The binder covered a largely helical surface on a STAS/SEC14 domain-containing protein from Myxococcota. One side of this patch was mostly hydrophobic, while the other mixed polar and charged residues with a few greasy ones.

Target sequence: MSSHDQPPITVEERGELLITTYYGAATDAQYRAHLEEMDALVESNLRDSSRRWAVIVDASRWLKSTARQRQMHAEWMKRHEEMMRGRTAGIAFVIESALVRGGLTAVLWLAPLPCPHVVVKTLDDAIVWCEQKLCEMRMSAAR

Starting 70-residue minibinder: SSKSKSYFRGLFFFEIVLDNFDDDDDEENLDLLKEYFDDEEIERFFSVLIKRGVITENNSLVRLFRRRRR

Structure prediction before any mutation:
Amino acid sequence: MSSHDQPPITVEERGELLITTYYGAATDAQYRAHLEEMDALVESNLRDSSRRWAVIVDASRWLKSTARQRQMHAEWMKRHEEMMRGRTAGIAFVIESALVRGGLTAVLWLAPLPCPHVVVKTLDDAIVWCEQKLCEMRMSAAR
Amino acid sequence: SSKSKSYFRGLFFFEIVLDNFDDDDDEENLDLLKEYFDDEEIERFFSVLIKRGVITENNSLVRLFRRRRR
């Protein structure tokens, strides 16, 4: 596999981590295919009521989306928000720019997500944080 | 649209505002913001981002929004 064959948005399921990585701008067809892949992963997770996950959104290379893609994304999130609310241990955003991280943090303070969330500089930091949230969720459920 | 029901509307706001293309899709972007936020909320969020230096008052979406509020 070479970097020239890289789709602009990928989703990787790594144990209980769901890692979405933005590599570049997508066509509307590529974006729709990405959301269909996400739908399949969500549906698979729903079938196992004991399954929990944590979400990582690696937006460090994010370039742009079209208004249509943003609308598709918003509709996708509305479809899944109640279901995801109880099953997601946390969401971590990976953003290299300190200014952009501060901006997202401020927006999420004013309009919070329905689960624990954090904005971090690196994928490694996101993984550490998400594993801690999964651990906390398991411990809460056990006792 | 349902302004009161989206738990992800802050993320929508951020995604729309921090797109890398200043002029592209501004009218559509503003329409999408108004599906989830009233005008006072939009002004408040723009003001917070301007105060923190994330965007400026010269941002094309900010300028379009303020022009149309009149």
């Amino acid at each position: 596999m070479s970097s020239h064959d890289q789709p602009p948005i990928t989703v990787e399921e790594r144990g209980e981590l769901l890692i979405t990585t933005y590599y570049g701008a997508a066509t509307d067809a590529q974006y729709r295919a990405h959301l269909e892949e996400m739908d399949a992963l969500v549906e698979s997770n729903l079938r196992d009521s004991s399954r929990r996950w944590a979400v990582i959104v690696d937006a460090s290379r994010w370039l742009k989306s079209t208004a249509r893609q943003r609308q598709m994304h918003a509709e996708w999130m509305k479809r899944h928000e109640e279901m995801m609310r109880g099953r997601t241990a946390g969401i971590a955003f990976v953003i290299e720019s300190a200014l952009v991280r501060g901006g997202l943090t401020a927006v999420l303070w004013l309009a919070p997500l329905p689960c624990p969330h954090v904005v971090v500089k690196t994928l490694d930091d996101a993984i550490v944080w998400c594993e801690q949230k999964l651990c906390e969720m398991r411990m809460s459920a056990a006792r | 649209s349902s302004k009161s029901k989206s738990y992800f509307r802050g993320l929508f706001f951020f995604e729309i505002v921090l797109d890398n293309f200043d002029d592209d899709d501004d009218e559509e972007n503003l329409d999408l913001l108004k599906e989830y936020f009233d005008d006072e909320e939009i002004e408040r969020f723009f003001s917070v981002l301007i105060k923190r230096g994330v965007i400026t008052e010269n941002n094309s979406l900010v300028r379009l929004f303020r022009r149309r509020r009149r």

All structures and outcomes here came from computational prediction, and no affinity was measured.

The binder's first helix laid Leu11, Phe12, Phe14 and Leu18 against nonpolar target residues, with Phe8 joining from the preceding loop. Its second helix ran past target Ala67 and Arg70, and its third covered the stretch from target Gly103 to Ala111. Every mutation below was in the binder, and each variant was compared with the parent sequence, meaning the best design up to that point.

Lys5→Arg + Asp19→Pro + Arg52→Asn left the modelled chance of binding about the same. Asp19 had touched target Trp62 and Lys64, hydrogen-bonded to the Ser65 backbone and formed a salt bridge with Arg70. Proline lost all that, but binder Asp24 picked up Arg70, perhaps compensating. Asn52 only grazed target Ala106, and position 5 contributed little either way.

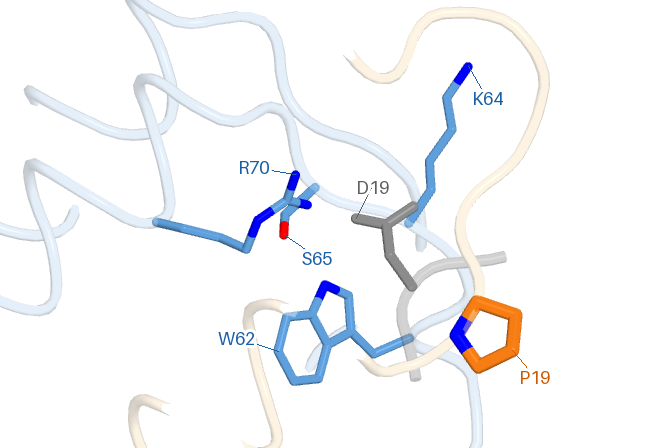
Asp19→Pro near target Trp62, Lys64, Ser65 and Arg70, with the old side chain gray, the new one orange and target residues blue. Dashes in these pictures mark polar contacts in a single prediction; the text follows the consensus of the predictions, so the two can differ.

With Lys5→Glu + Leu18→Met + Asp19→Glu, the prediction was essentially unchanged. The longer acid at 19 still reached target Arg70 and hydrogen-bonded to Trp62 and Ser65. Met18 sat more loosely on target Val100 than leucine had, and Glu5 remained peripheral.

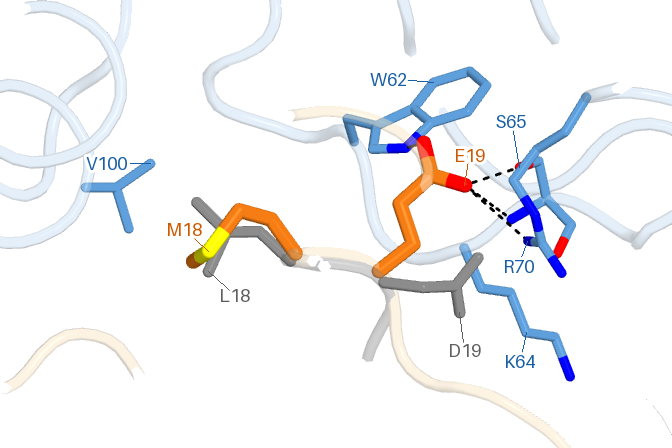
Asp19→Glu and Leu18→Met with target Trp62, Lys64, Ser65, Arg70 and Val100.

Asp25→Asn made no real difference in the model. Removing this charge from the second helix loosened its contact with target Ala67, and binder Glu28 slipped off the same residue, apparently at little cost.

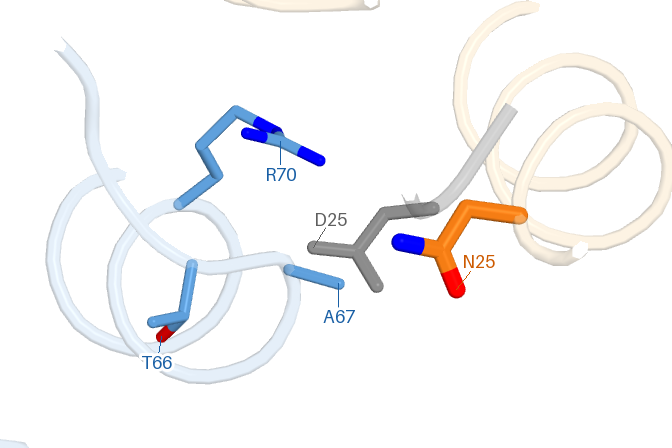
Asp25→Asn beside target Thr66, Ala67 and Arg70.

Asn20→Ser + Phe21→Leu + Gly53→Ala was less likely to bind, by the model. None of these loop positions had a firm target contact before or after. Elsewhere, binder Val54 left target Leu99 and binder Phe8 left target Pro114, so an indirect effect through loop shape seemed possible.

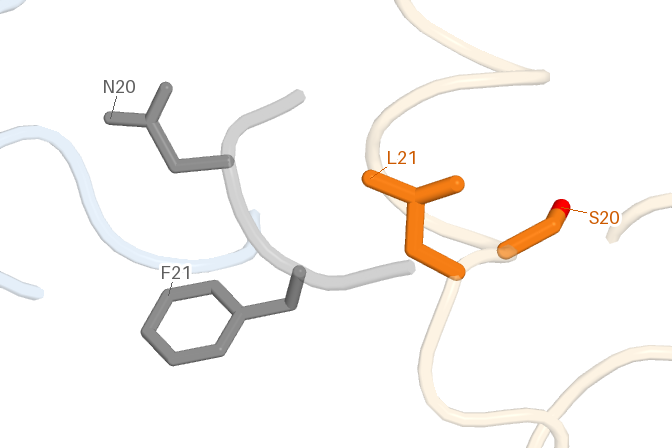
Asn20→Ser and Phe21→Leu, with the old binder laid onto the new pose and no target residue close enough to draw.

Gly53→Tyr came out level with the parent sequence in predicted binding. Despite its large ring, tyrosine only brushed target Leu99, as glycine had.

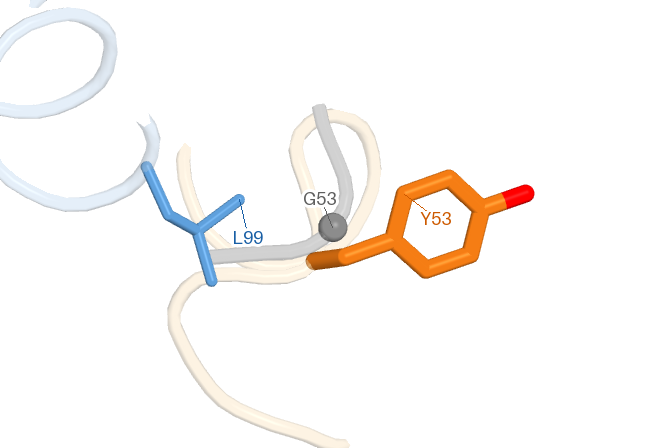
Gly53→Tyr near target Leu99.

The model judged Phe8→Tyr + Leu11→Met + Glu28→Lys far less likely to bind and could not place it confidently. Phe8 had nestled among target Met77, Glu81, Leu113 and Pro114, Leu11 against Phe93, and Glu28 against Ala67. A hydroxyl in that mostly nonpolar pocket, a more flexible chain at 11 or a positive charge near target Arg70 could each have hurt.

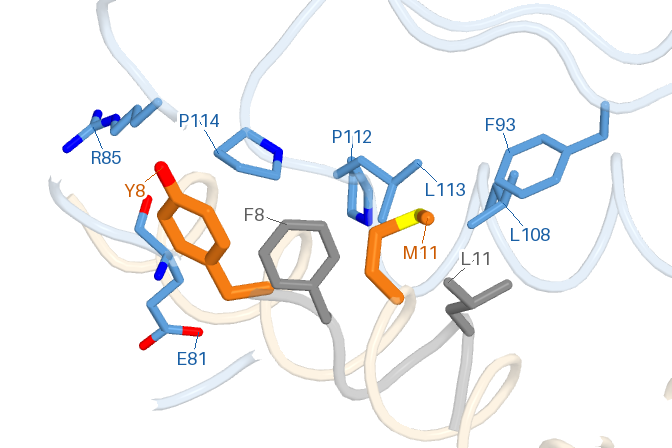
Phe8→Tyr and Leu11→Met laid onto the earlier pose, near target Glu81, Phe93, Leu113 and Pro114.

Gly10→Ile + Leu49→Lys + Arg52→Glu also made binding far less likely in the model, with no reliable pose. Gly10 had lain close to target Val107 and Ala111, where isoleucine may not have fitted. Lysine put a charge where Leu49 had covered target Gly103 and Val107, and Glu52 reversed the charge beside Ala106. Their effects could not be separated.

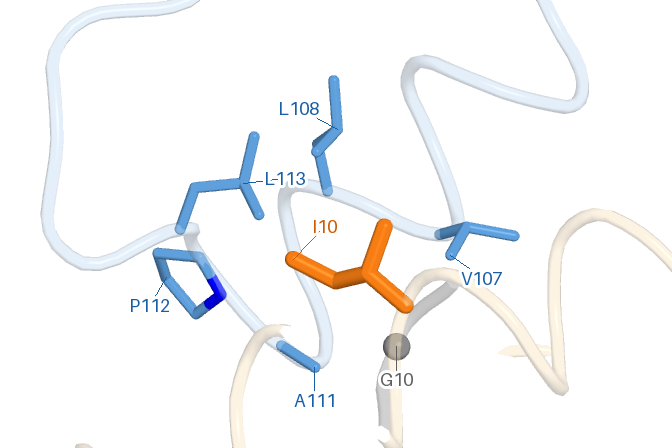
Gly10→Ile beside target Val107, Leu108, Ala111, Pro112 and Leu113.

Phe12→Met was more likely to bind, by the model, and became the parent sequence. The ring had rested on target Ala74 and Met77, whereas methionine kept only Ala74 in this structure. A slimmer, flexible chain may have seated the helix more comfortably, though the contacts themselves did not explain the gain.

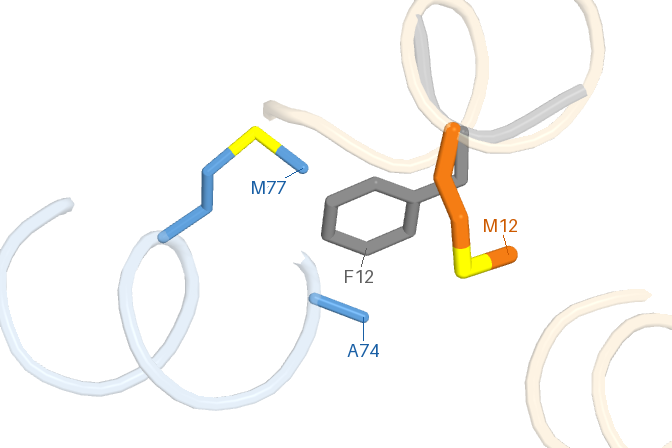
Phe12→Met against target Ala74 and Met77.

Asp25→Glu neither raised nor lowered the predicted likelihood of binding appreciably. In the new parent sequence, Asp25 already formed a salt bridge with target Arg70 and a hydrogen bond to the Ala67 backbone. Glutamate preserved both and added contact with Thr66.

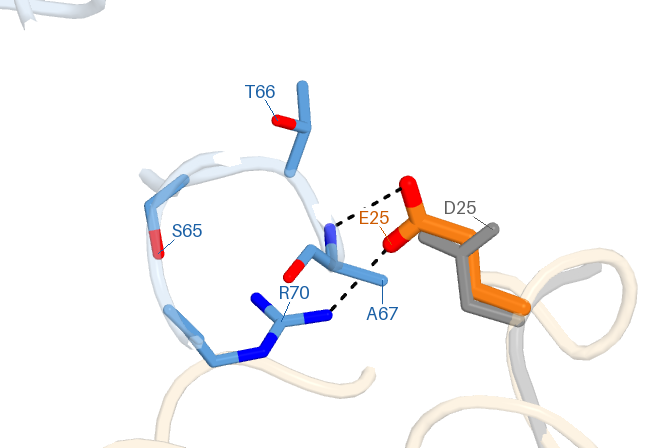
Asp25→Glu with target Ser65, Thr66, Ala67 and Arg70.

For Glu15→Val + Glu28→Asp + Phe45→Tyr, the model found binding less likely. Valine leaned on target Arg70 but could not replace glutamate's hydrogen bond to His73. The shorter Asp28 hardly reached target Ala67. Tyr45 gained a hydrogen bond to the target Leu110 backbone while losing Val107, so each mutation gave something up.

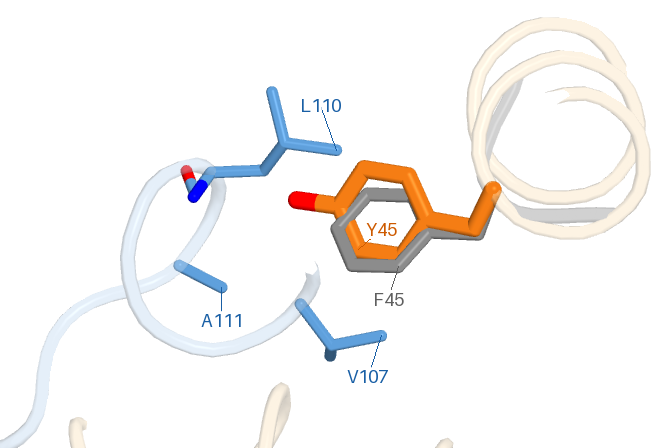
Phe45→Tyr against target Val107, Leu110 and Ala111.

Ile16→Leu + Glu28→Val + Leu49→Phe was likewise predicted to be less likely to bind. All three kept their target partners: Arg70, Ala67, and Gly103 with Val107, respectively. However, binder Phe14 lost Val107 while binder Phe13 gained it, suggesting that the bulkier residue at 49 may have disturbed the neighboring packing.

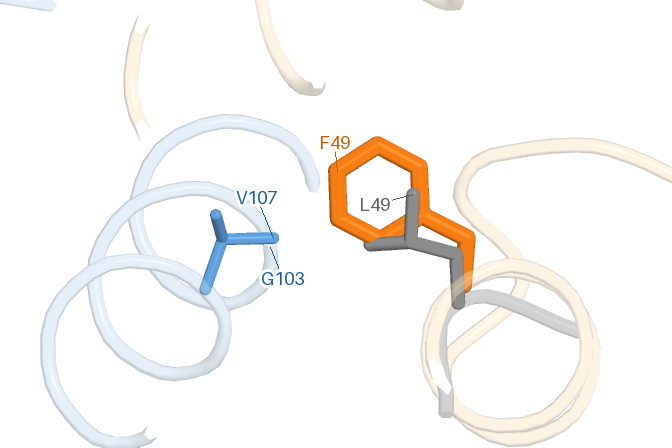
Leu49→Phe over target Gly103 and Val107.

Arg9→Gln + Glu35→Ala + Arg52→Lys came out far less likely to bind in the model. Arg9 had only skimmed target Ala111, Glu35 had no lasting contact, and Lys52 stayed on target Ala106. Binder Asp25 lost its hydrogen bond to the target Ala67 backbone, but the contacts hardly accounted for so large a drop.

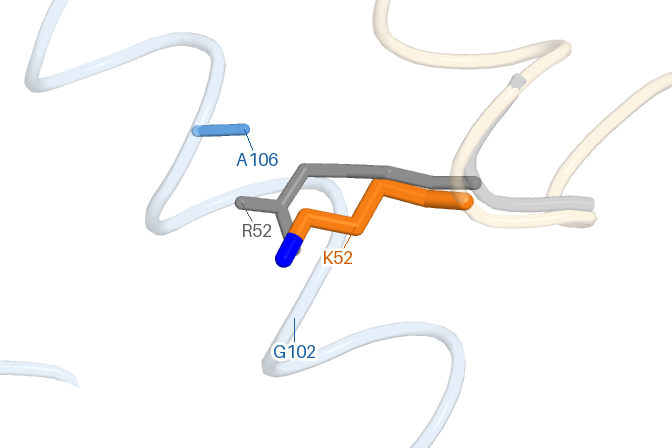
Arg52→Lys near target Gly102 and Ala106.

Arg52→Lys alone was about as likely to bind as the parent sequence, by the model. Lysine's aliphatic stem lay against target Ala106 and Gly102. This pointed to the mutations at 9 and 35, or the combination, as the previous variant's problem.

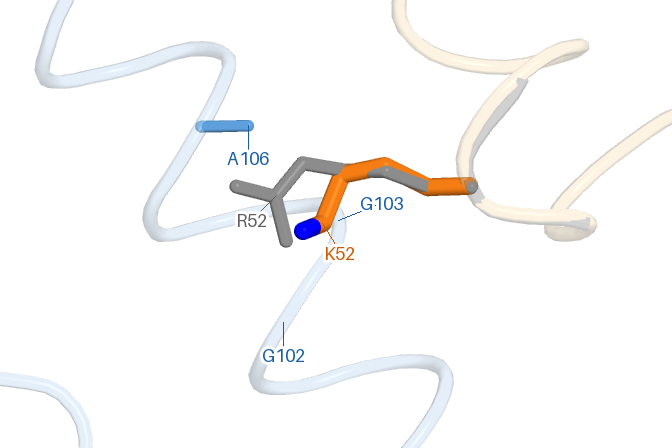
Arg52→Lys alone, with target Gly102, Gly103 and Ala106.

Phe21→Asp + Asp25→Glu + Asn29→Asp was more likely to bind according to the model, and all three mutations were carried forward alongside Met12. Position 29 turned its hydrogen bond with target Arg70 into a salt bridge, joining Glu25, while binder Asp19 gave up its own bridge and hydrogen-bonded to target Trp62. Since Glu25 alone had been neutral, the new charge at 29 was a plausible contributor. Asp21 had no steady target contact, but could have helped indirectly.

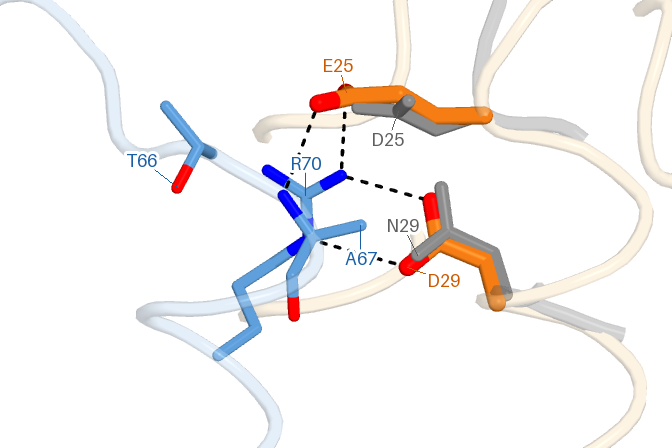
Asp25→Glu and Asn29→Asp with target Thr66, Ala67 and Arg70.

Phe14→Leu + Leu18→Gln + Leu32→Gln left the design far less likely to bind, by the model. Phe14 had spanned target Val100, Gly103, Leu104 and Val107, but leucine held only Leu104. Gln18 largely let go of Val100. Gln32 traded packing on target Gln71 and Ala74 for hydrogen bonds to Ala67 and Arg70, which apparently could not offset the lost hydrophobic coverage.

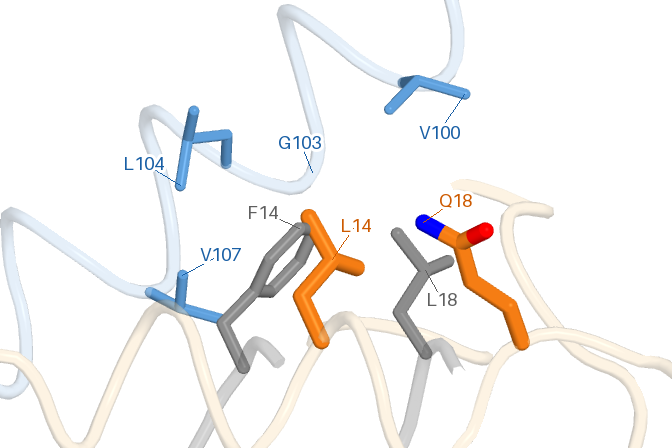
Phe14→Leu and Leu18→Gln facing target Val100, Gly103, Leu104 and Val107.

Predicted binding became far less likely with Glu15→Tyr + Glu28→Asp + Val54→Gly. Tyrosine replaced the hydrogen bond to target His73 with bonds to Tyr31 and Ser65, and pressed against Trp62, Arg70 and His73. Its bulk may have shifted the helix, since binder Ile16 and Leu18 lost their contacts. Asp28 and Gly54 also withdrew from target Ala67 and Leu99, respectively.

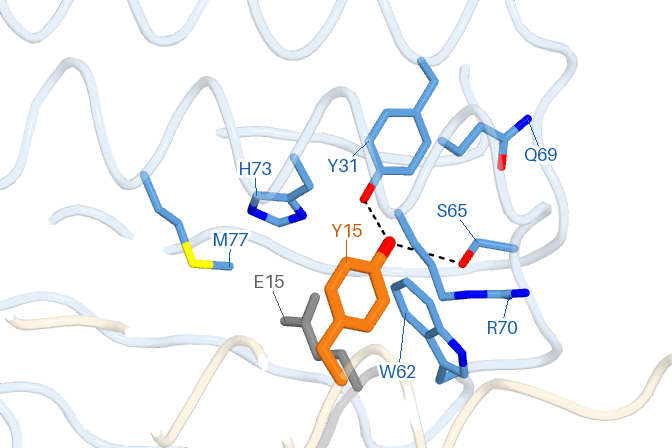
Glu15→Tyr among target Tyr31, Trp62, Ser65, Arg70 and His73.

Asp19→Asn left the model's verdict about where it was. Asparagine exchanged hydrogen bonds with target Trp62 and Ser65 for backbone-mediated ones with Leu63 and Arg70. With binder Glu25 and Asp29 already pairing with Arg70, this charge seemed dispensable.

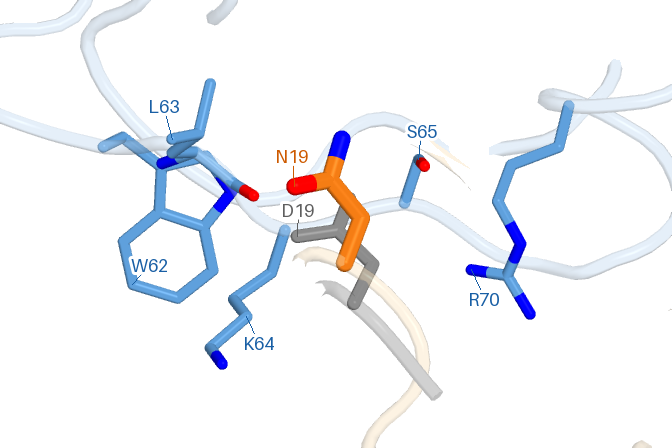
Asp19→Asn near target Trp62, Leu63, Lys64, Ser65 and Arg70.

By the model, Phe14→Glu was far less likely to bind, and no trustworthy pose emerged. This single mutation isolated the position's importance. The patch around target Val100, Leu104 and Val107 offered a carboxylate no obvious partner, so burying one there was probably costly.

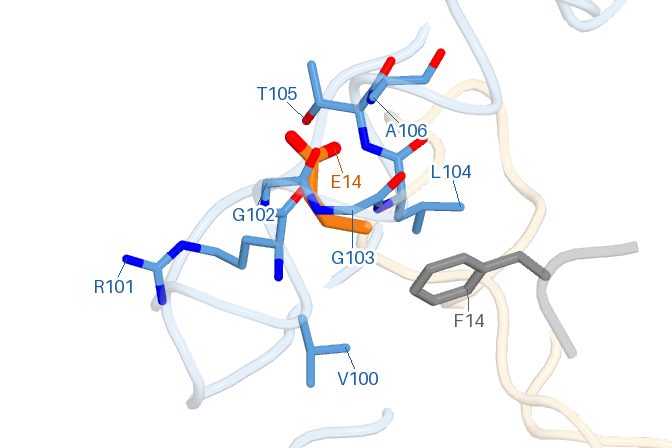
Phe14→Glu laid onto the earlier pose, beside target Val100, Gly103 and Leu104.

Ile16→Val + Asp19→Asn + Asn20→Ser was on a par with the parent sequence in predicted binding. Valine still touched target Arg70, and Asn19 hydrogen-bonded to the target Ser65 backbone while contacting Trp62, Lys64 and Arg70. Ser20 lost only a marginal contact with Arg70.

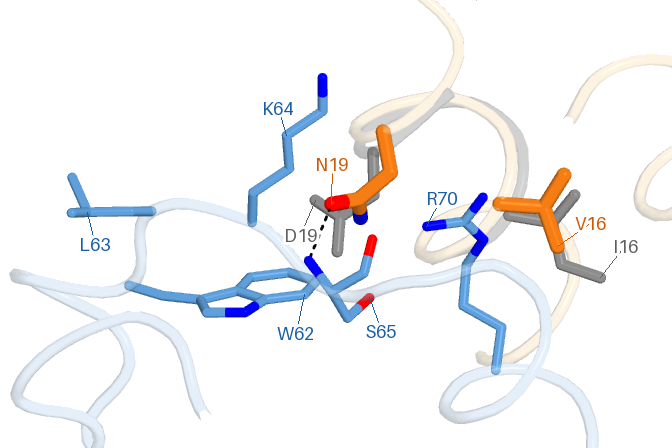
Asp19→Asn and Ile16→Val near target Trp62, Lys64, Ser65 and Arg70.

The best design overall carried Phe12→Met + Phe21→Asp + Asp25→Glu + Asn29→Asp. By the model, it was far more likely to bind than the starting design, and its interface was confidently predicted.

Final sequence: SSKSKSYFRGLMFFEIVLDNDDDDEDEEDLDLLKEYFDDEEIERFFSVLIKRGVITENNSLVRLFRRRRR

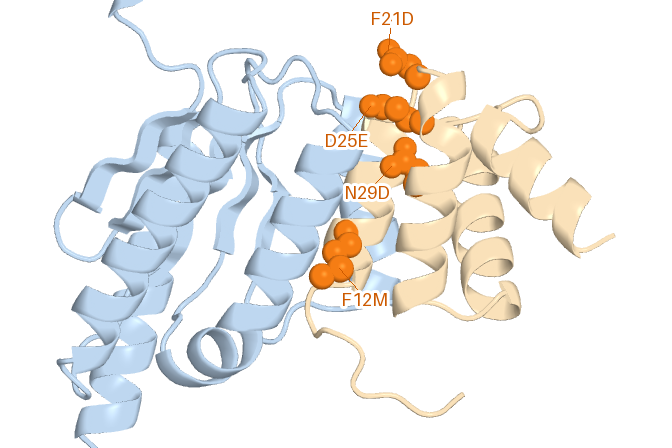
The final complex, with the target pale blue, the binder pale orange and side chains that differ from the start as orange spheres.

For this target, the predictions favored a hydrophobic center with an acidic edge. The clearest requirement was a large nonpolar side chain, here phenylalanine, at binder position 14, covering target Val100 to Val107. Binder Phe8, Leu11, Leu18, Phe45, Leu49 and Val54 extended that nonpolar surface, although they were only tested in combinations. At position 12, methionine was preferred to phenylalanine against target Ala74 and Met77.

On the polar side, the favored design surrounded target Arg70 with acids at binder positions 25 and 29, and kept binder Glu15 on target His73 and binder Glu28 on target Ala67. Binder positions 19 and 52 tolerated several substitutions. The predictions argued against burying charge at 14 and, less directly, against polar replacements or extra bulk in the hydrophobic center. They also warranted caution at positions with little target contact, since variants changing those could still lose ground.